Minibinder design review: acylphosphatase

Target, an acylphosphatase from Actinomycetota: MPDVKAFRALISGRVQGVGFRQTCRHRARQLGIDGWVRNLPDGRVEIFAQGESEQLDELSSFLWSGSGFASVTGVETDSVNPDPNVGDFFIYPNPDPGGRPSD

Starting minibinder: MNFVERVIEIFARYSKKDPKLGRKYLRKLLKAKTDEDAIDVLVEVYYERIPKATEEQKEIYGKFLDNVADKEPSDEDLEKFIEALFN

In silico complex, binder last:
């Protein structure tokens, strides 16, 4: 059986308001990756992704390349535990403006 | 009419402007079972159009895809986007 890995990433650049979350969701669904993506109040995008290692590597490369109108200047990635309660890939609501992502 | 049906109807109307593009993606849209499936097809059309797009067109495409991440688009917004994909 394939081993499920997971990562969390914070993406910096011109990544909000430009359709980046939709392109992340599309790519993740192509790859069979479960997870989510959301805008953060500080202007970054946060993604959680879980799946097979090879597919996660492809998604990580996609995050750096940006897509369409987006322009990525940084990707900070951390390995995390898979979450069995997360299936498919969705765009999540933004967190409270006062909250801060781990960074 | 559900969202998938609305996308198909609008896409078919503009397909005359580029019949090859229209036939390619209408086939994919007809297989869509969920709103997310239909949005994914629109993202694929966006990817095909981006290399030839002006900066103004790229902004229109990106803004629409971003807005639909937060809420279902109006028919007017959906039509403007799909029309722009066909020029």
């Amino acid at each position: 059986m394939p081993d499920v890995k997971a990562f969390r990433a914070l993406i910096s650049g011109r990544v909000q308001g430009v359709g980046f979350r939709q392109t992340c969701r599309h790519r993740a669904r192509q790859l069979g990756i479960d997870g989510w993506v959301r805008n953060l109040p500080d202007g970054r995008v946060e993604i959680f992704a879980q799946g097979e290692s090879e597919q996660l590597d492809e998604l990580s490369s996609f995050l750096w390349s940006g897509s369409g109108f987006a322009s990525v200047t940084g990707v900070e990635t951390d390995s995390v535990n898979p979450d069995p309660n997360v299936g498919d890939f969705f765009i999540y609501p933004n967190p409270d403006p006062g909250g801060r992502p781990s960074d | 009419m559900n969202f998938v049906e609305r996308v198909i109807e609008i896409f078919a109307r503009y397909s005359k402007k580029d019949p090859k593009l229209g036939r390619k993606y209408l086939r994919k849209l007809l297989k869509a079972k969920t709103d997310e499936d239909a949005i994914d097809v629109l993202v694929e059309v966006y990817y095909e159009r981006i290399p030839k797009a002006t900066e103004e067109q790229k902004e229109i495409y990106g803004k629409f895809l971003d807005n639909v991440a937060d809420k279902e688009p109006s028919d007017e917004d959906l039509e403007k986007f799909i029309e722009a994909l066909f020029n």

All structures and binding outcomes here were computed, and none was measured.

Carrying valine 43 to leucine and valine 68 to histidine, the first candidate was predicted to form a less stable complex than the starting design, which remained the baseline. Binder Leu43 still rested against target His26, but His68 only grazed target Gln22, where valine had fitted closely. Binder Tyr47 and Lys58 also lost target Thr23 and Phe69, respectively. Neither swap could be blamed alone.

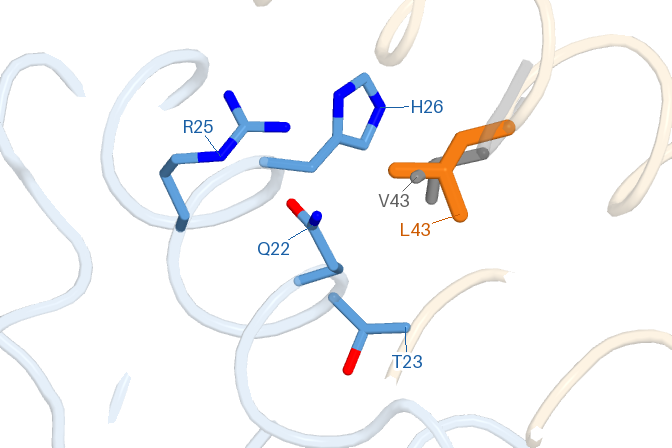
Valine 43 (gray) to leucine (orange), with target Gln22, Thr23, Arg25 and His26 in blue. In every panel, a dashed line is a polar contact in that particular model; some don't hold up in repeat predictions, and the text doesn't count them.

Aspartate 66 to threonine in the binder was expected to lower affinity sharply. Asp66, in helix 4, had formed a salt bridge with target Arg21 and a hydrogen bond to the backbone of target Gly17. The candidate could not be placed reliably, probably because neutral threonine cannot replace a carboxylate in both roles.

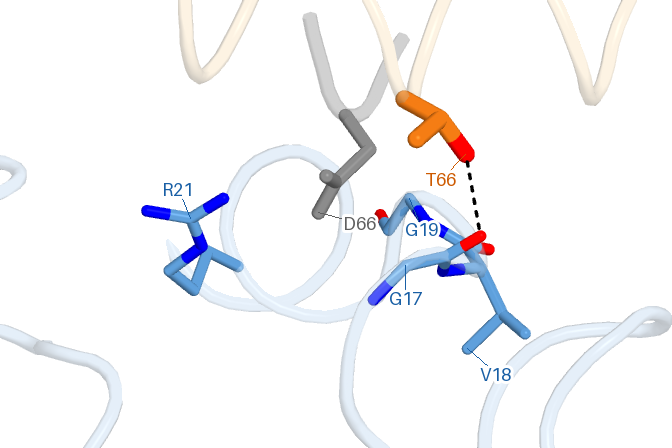
Aspartate 66 to threonine, beside target Gly17, Val18, Gly19 and Arg21.

With alanine 69 to tyrosine, the modelled interaction suffered badly. Binder Ala69 had nestled against target Gln22 and Ile91, and no dependable binding arrangement emerged with tyrosine. The space likely suited a methyl group better than a ring.

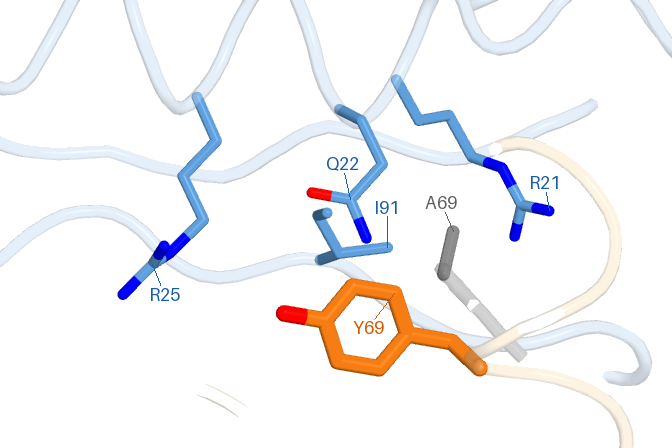
Alanine 69 to tyrosine, among target Arg21, Gln22, Arg25 and Ile91.

For asparagine 2 to threonine with arginine 23 to alanine, predicted binding stayed about level. These binder positions, in a loop and helix 2, had no lasting contact with the target before or after. Neither swap was kept.

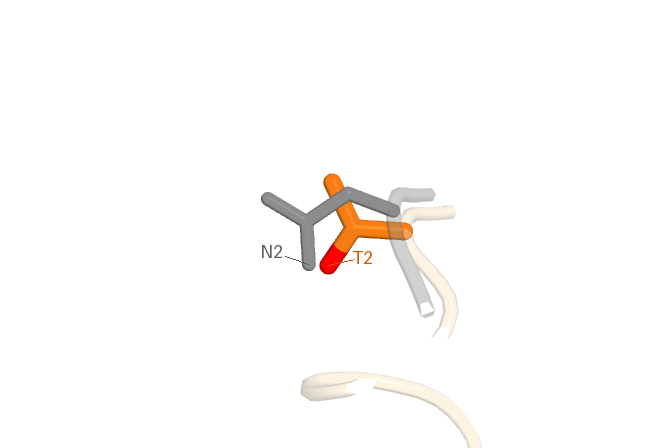
Asparagine 2 to threonine, with no target residue near enough to show.

Checked computationally, aspartate 70 to phenylalanine looked like a downgrade. The ring lay against target Arg21, Ile91, Tyr92 and Pro93, but binder Asp70's salt bridge to that arginine was gone. The broader contact apparently did not repay the lost charge pairing.

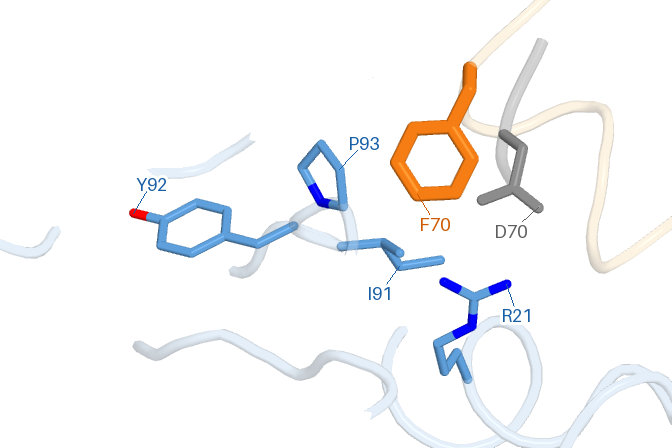
Aspartate 70 to phenylalanine, with target Arg21, Ile91, Tyr92 and Pro93.

With aspartate 70 to arginine, the computed complex appeared far less stable than the baseline. The binder's placement became uncertain, plausibly because a positive side chain now stood where an acid had attracted target Arg21.

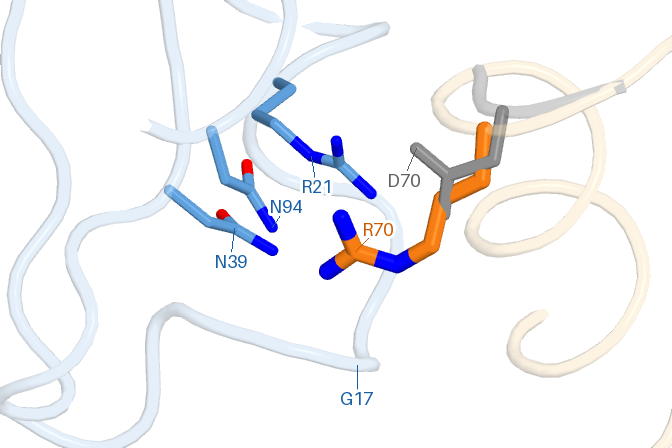
Aspartate 70 to arginine, overlaid on the baseline pose near target Gly17, Arg21, Asn39 and Asn94.

Aspartate 37 to glutamate with lysine 63 to serine was expected to leave affinity roughly intact, and the baseline stood. Binder Glu37 only brushed target Arg29, where aspartate had formed a salt bridge, which suggested that this bridge was dispensable. Binder position 63 stayed at the fringe of target Gly17.

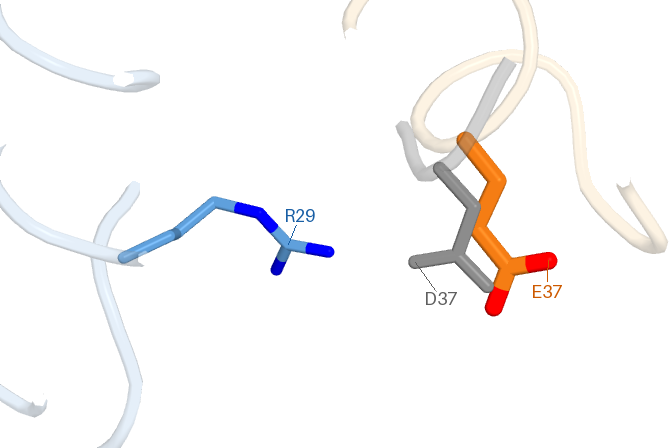
Aspartate 37 to glutamate, next to target Arg29.

The predicted interaction suffered with aspartate 40 to arginine and lysine 58 to isoleucine. Binder Asp40, in helix 3, had paired with target Arg25 and Arg29, whereas Arg40 put a positive charge near the latter. Binder Ile58 kept target Phe69 and added Gly68. Repulsion was a likely cause, though the swaps were not separated.

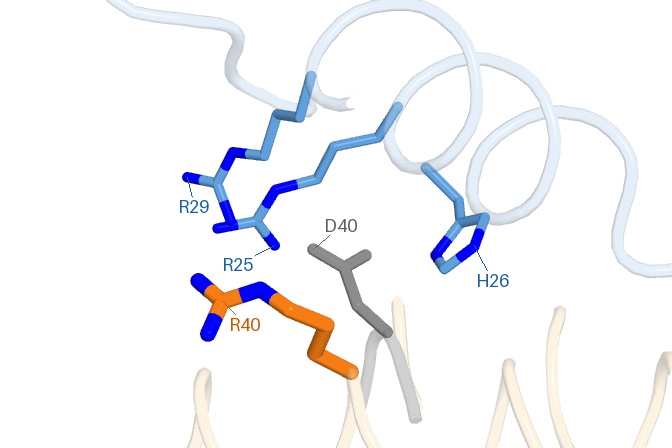
Aspartate 40 to arginine, with target Arg25, His26 and Arg29.

For tyrosine 47 to leucine with valine 68 to proline, computed binding went down. Binder Leu47 retained target Thr23 but lost Ser67, and Pro68 let go of target Gln22. Proline may have distorted helix 4, since binder Gly62's backbone hydrogen bond to target Gly19 and Asp70's bridge to target Arg21 also disappeared.

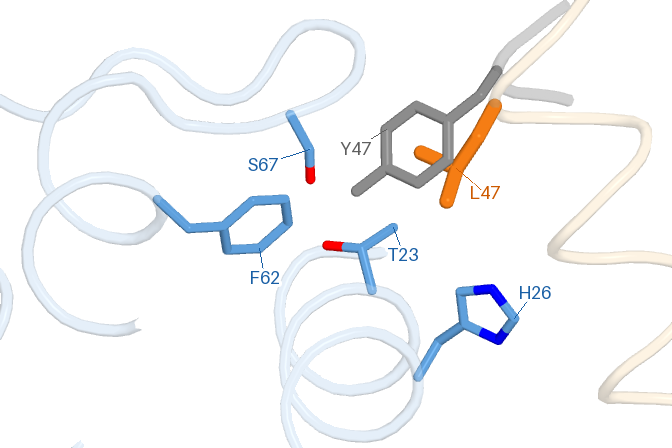
Tyrosine 47 to leucine, among target Thr23, His26, Phe62 and Ser67.

In the model, threonine 34 to valine with aspartate 70 to glycine looked like a major downgrade. Binder loop position 34 had no stable target contact either way, while Gly70 gave up the bridge to target Arg21. This again pointed to the acid's value, although glycine could also have loosened the helix.

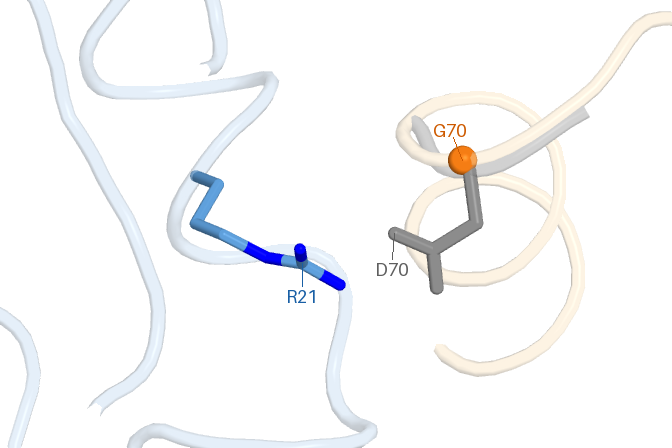
Aspartate 70 to glycine, beside target Arg21.

Carrying aspartate 40 to glutamate and leucine 65 to asparagine, the complex was predicted to be much less stable, and its geometry was uncertain. Glutamate preserved the charge that had faced target Arg25 and Arg29 but lengthened the side chain. Asparagine replaced a nonpolar group that had leaned on target Gln22. Either could have been responsible.

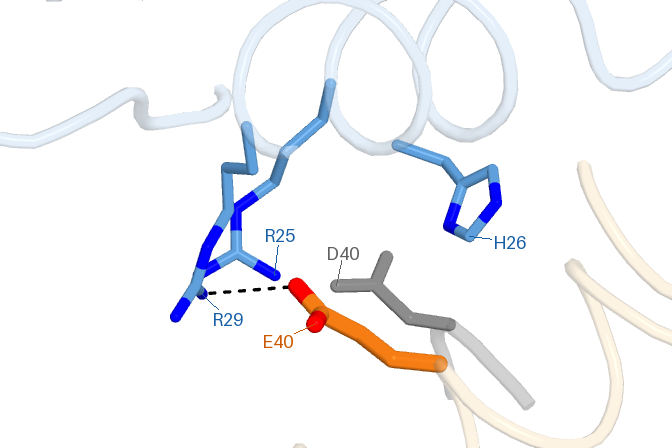
Aspartate 40 to glutamate, with target Arg25, His26 and Arg29.

Valine 43 to proline with leucine 65 to threonine was expected to lower affinity greatly. Binder Thr65 reached target Gly19, Gln22 and Phe69, but Pro43 lost target His26, and binder Tyr47, Ile50 and Ala69 shed contacts too. Proline lacks the backbone hydrogen that a helix needs, so it may have disturbed helix 3.

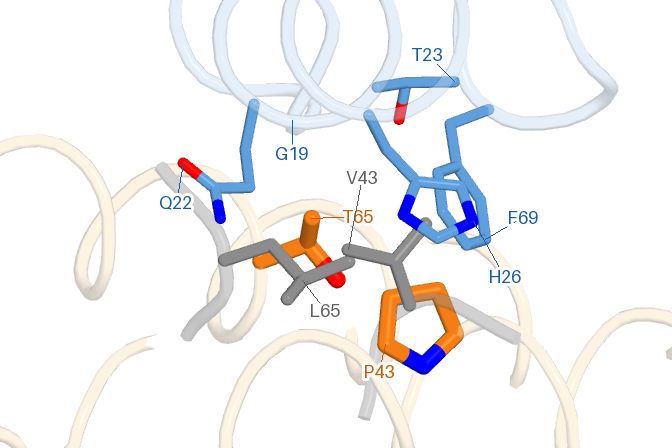
Leucine 65 to threonine and valine 43 to proline, with target Gly19, Gln22, His26 and Phe69.

The modelled interaction suffered heavily with valine 43 to tyrosine and valine 68 to threonine. Both new binder residues hydrogen-bonded to target Gln22, Thr68 through its backbone, while binder Asp40 lost its bridge to target Arg25. These contacts did not readily explain so large a drop.

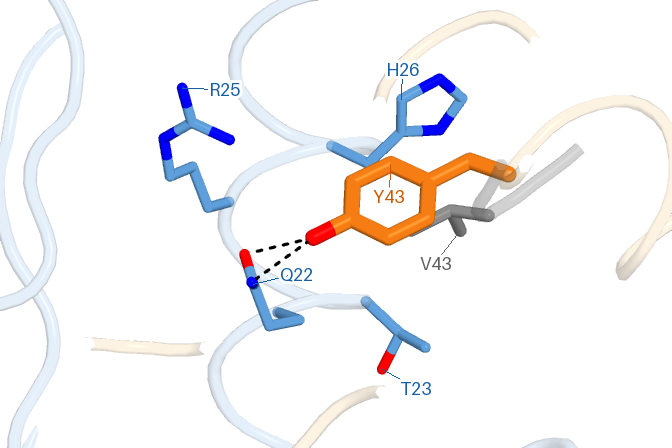
Valine 43 to tyrosine, near target Gln22, Thr23, Arg25 and His26.

For glycine 62 to glutamine, predicted binding fell steeply. Binder Gly62 had come close enough to target Gly19 for their backbones to hydrogen-bond. The candidate found no convincing position on the target, suggesting that this close approach left little room for a side chain.

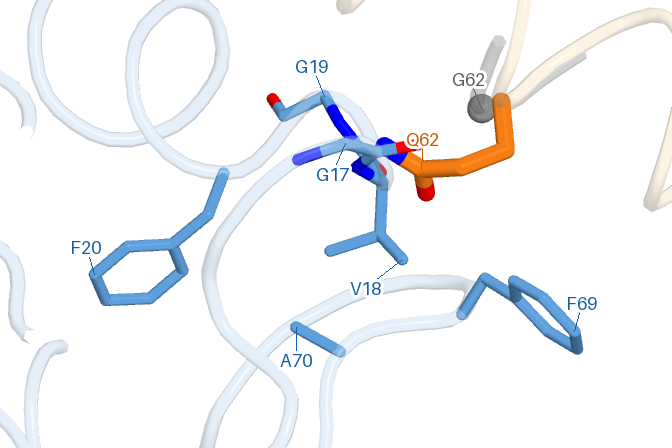
Glycine 62 to glutamine, overlaid on the baseline pose near target Val18, Gly19, Phe20 and Phe69.

Checked computationally, leucine 65 to lysine looked like a severe downgrade. The binder sat differently on the target, with Lys65 against target Gly68 and Phe69 instead of Gln22. A charged side chain was presumably hard to accommodate where leucine had been.

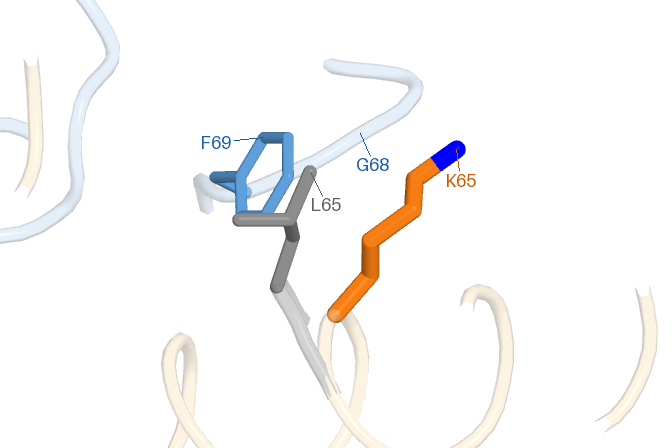
Leucine 65 to lysine, with the old binder overlaid on the new pose beside target Gly68 and Phe69.

Carrying threonine 34 to glutamine and glutamate 36 to glutamine, the computed complex appeared more stable, and this candidate became the baseline. Binder Glu36, in helix 3, had simply rested against target Arg25. Gln36 hydrogen-bonded to target Gln22 and Arg25 and lay along Arg25 and Arg29, although binder Asp40 lost its bridge to target Arg25. Binder Gln34 only skimmed target Arg29. An amide can both donate and accept hydrogen bonds, which may have suited position 36, but neither swap was tested alone.

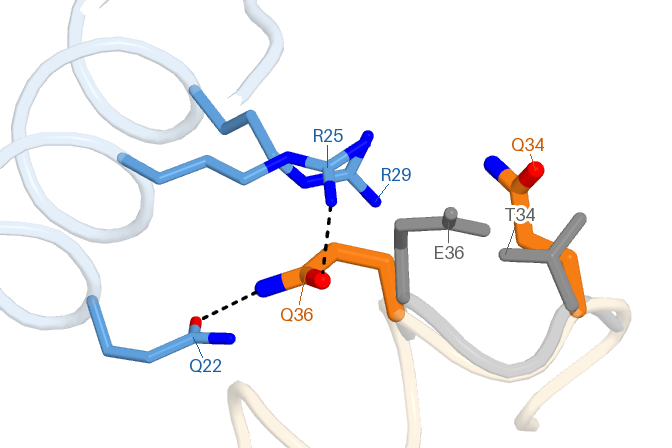
Glutamate 36 to glutamine and threonine 34 to glutamine, with target Gln22, Arg25 and Arg29.

Tyrosine 46 to glutamine was expected to raise affinity over the new baseline, and it was carried forward. In that baseline, Tyr46 of binder helix 3 had leaned on target Ser67, whereas Gln46 made only glancing contact with target Thr23. The contacts did not explain the gain.

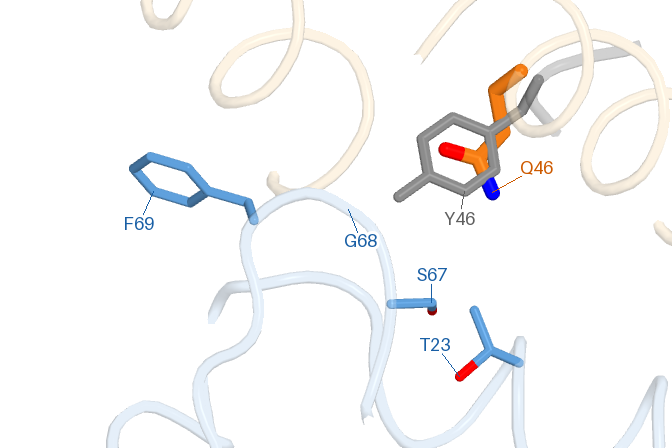
Tyrosine 46 to glutamine, among target Thr23, Ser67, Gly68 and Phe69.

With aspartate 40 to alanine and valine 68 to phenylalanine, the predicted interaction suffered greatly, and both swaps were dropped. Binder Ala40 hydrogen-bonded to target His26 through its backbone but could not bridge to Arg29. Binder Phe68 scarcely reached target Gln22, which also lost its hydrogen bond with binder Gln36. Lost charge and added bulk may both have contributed.

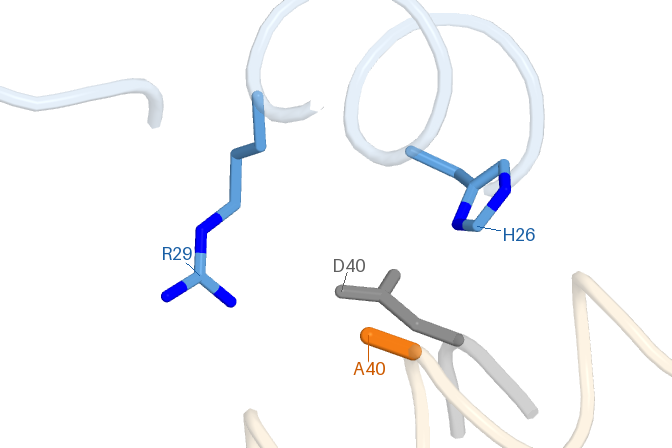
Aspartate 40 to alanine, beside target His26 and Arg29.

The best design combined threonine 34 to glutamine, glutamate 36 to glutamine and tyrosine 46 to glutamine. It was predicted to bind far better than the start, with a confidently modelled interface.

Final minibinder: MNFVERVIEIFARYSKKDPKLGRKYLRKLLKAKQDQDAIDVLVEVQYERIPKATEEQKEIYGKFLDNVADKEPSDEDLEKFIEALFN

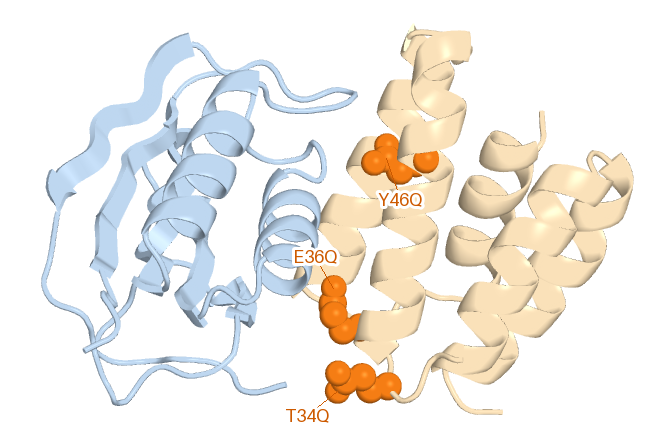
The final complex, with the target pale blue, the binder pale orange and side chains changed from the start as orange spheres.

Overall, the predictions favored acids facing the target's arginines, most clearly binder Asp66 and Asp70 at target Arg21, with Asp66 also bonding to the backbone of target Gly17. At target Arg29, binder Asp40 seemed to matter more than Asp37, though both were changed only in paired swaps. Small residues were favored where helix 4 approached closely: glycine at 62 against target Gly19, and alanine at 69 against target Gln22 and Ile91. Glutamine was favored at binder 34 and 36 together, with Gln36 bonding to target Gln22 and Arg25, and over tyrosine at binder 46.

The favored design also kept binder Val43 and Glu44 against target His26, Val68 against target Gln22, and Tyr47, Ile50, Lys58 and Glu59 along the target loop from Ser67 to Phe69. Binder Leu65 was not among the final contacts, yet every candidate replacing it fared far worse. The predictions argued against positive charge opposite the target's arginines, bulk at binder 62 or 69, polar residues at 65, proline in either contacting helix, and trading a salt bridge to target Arg21 for extra surface contact.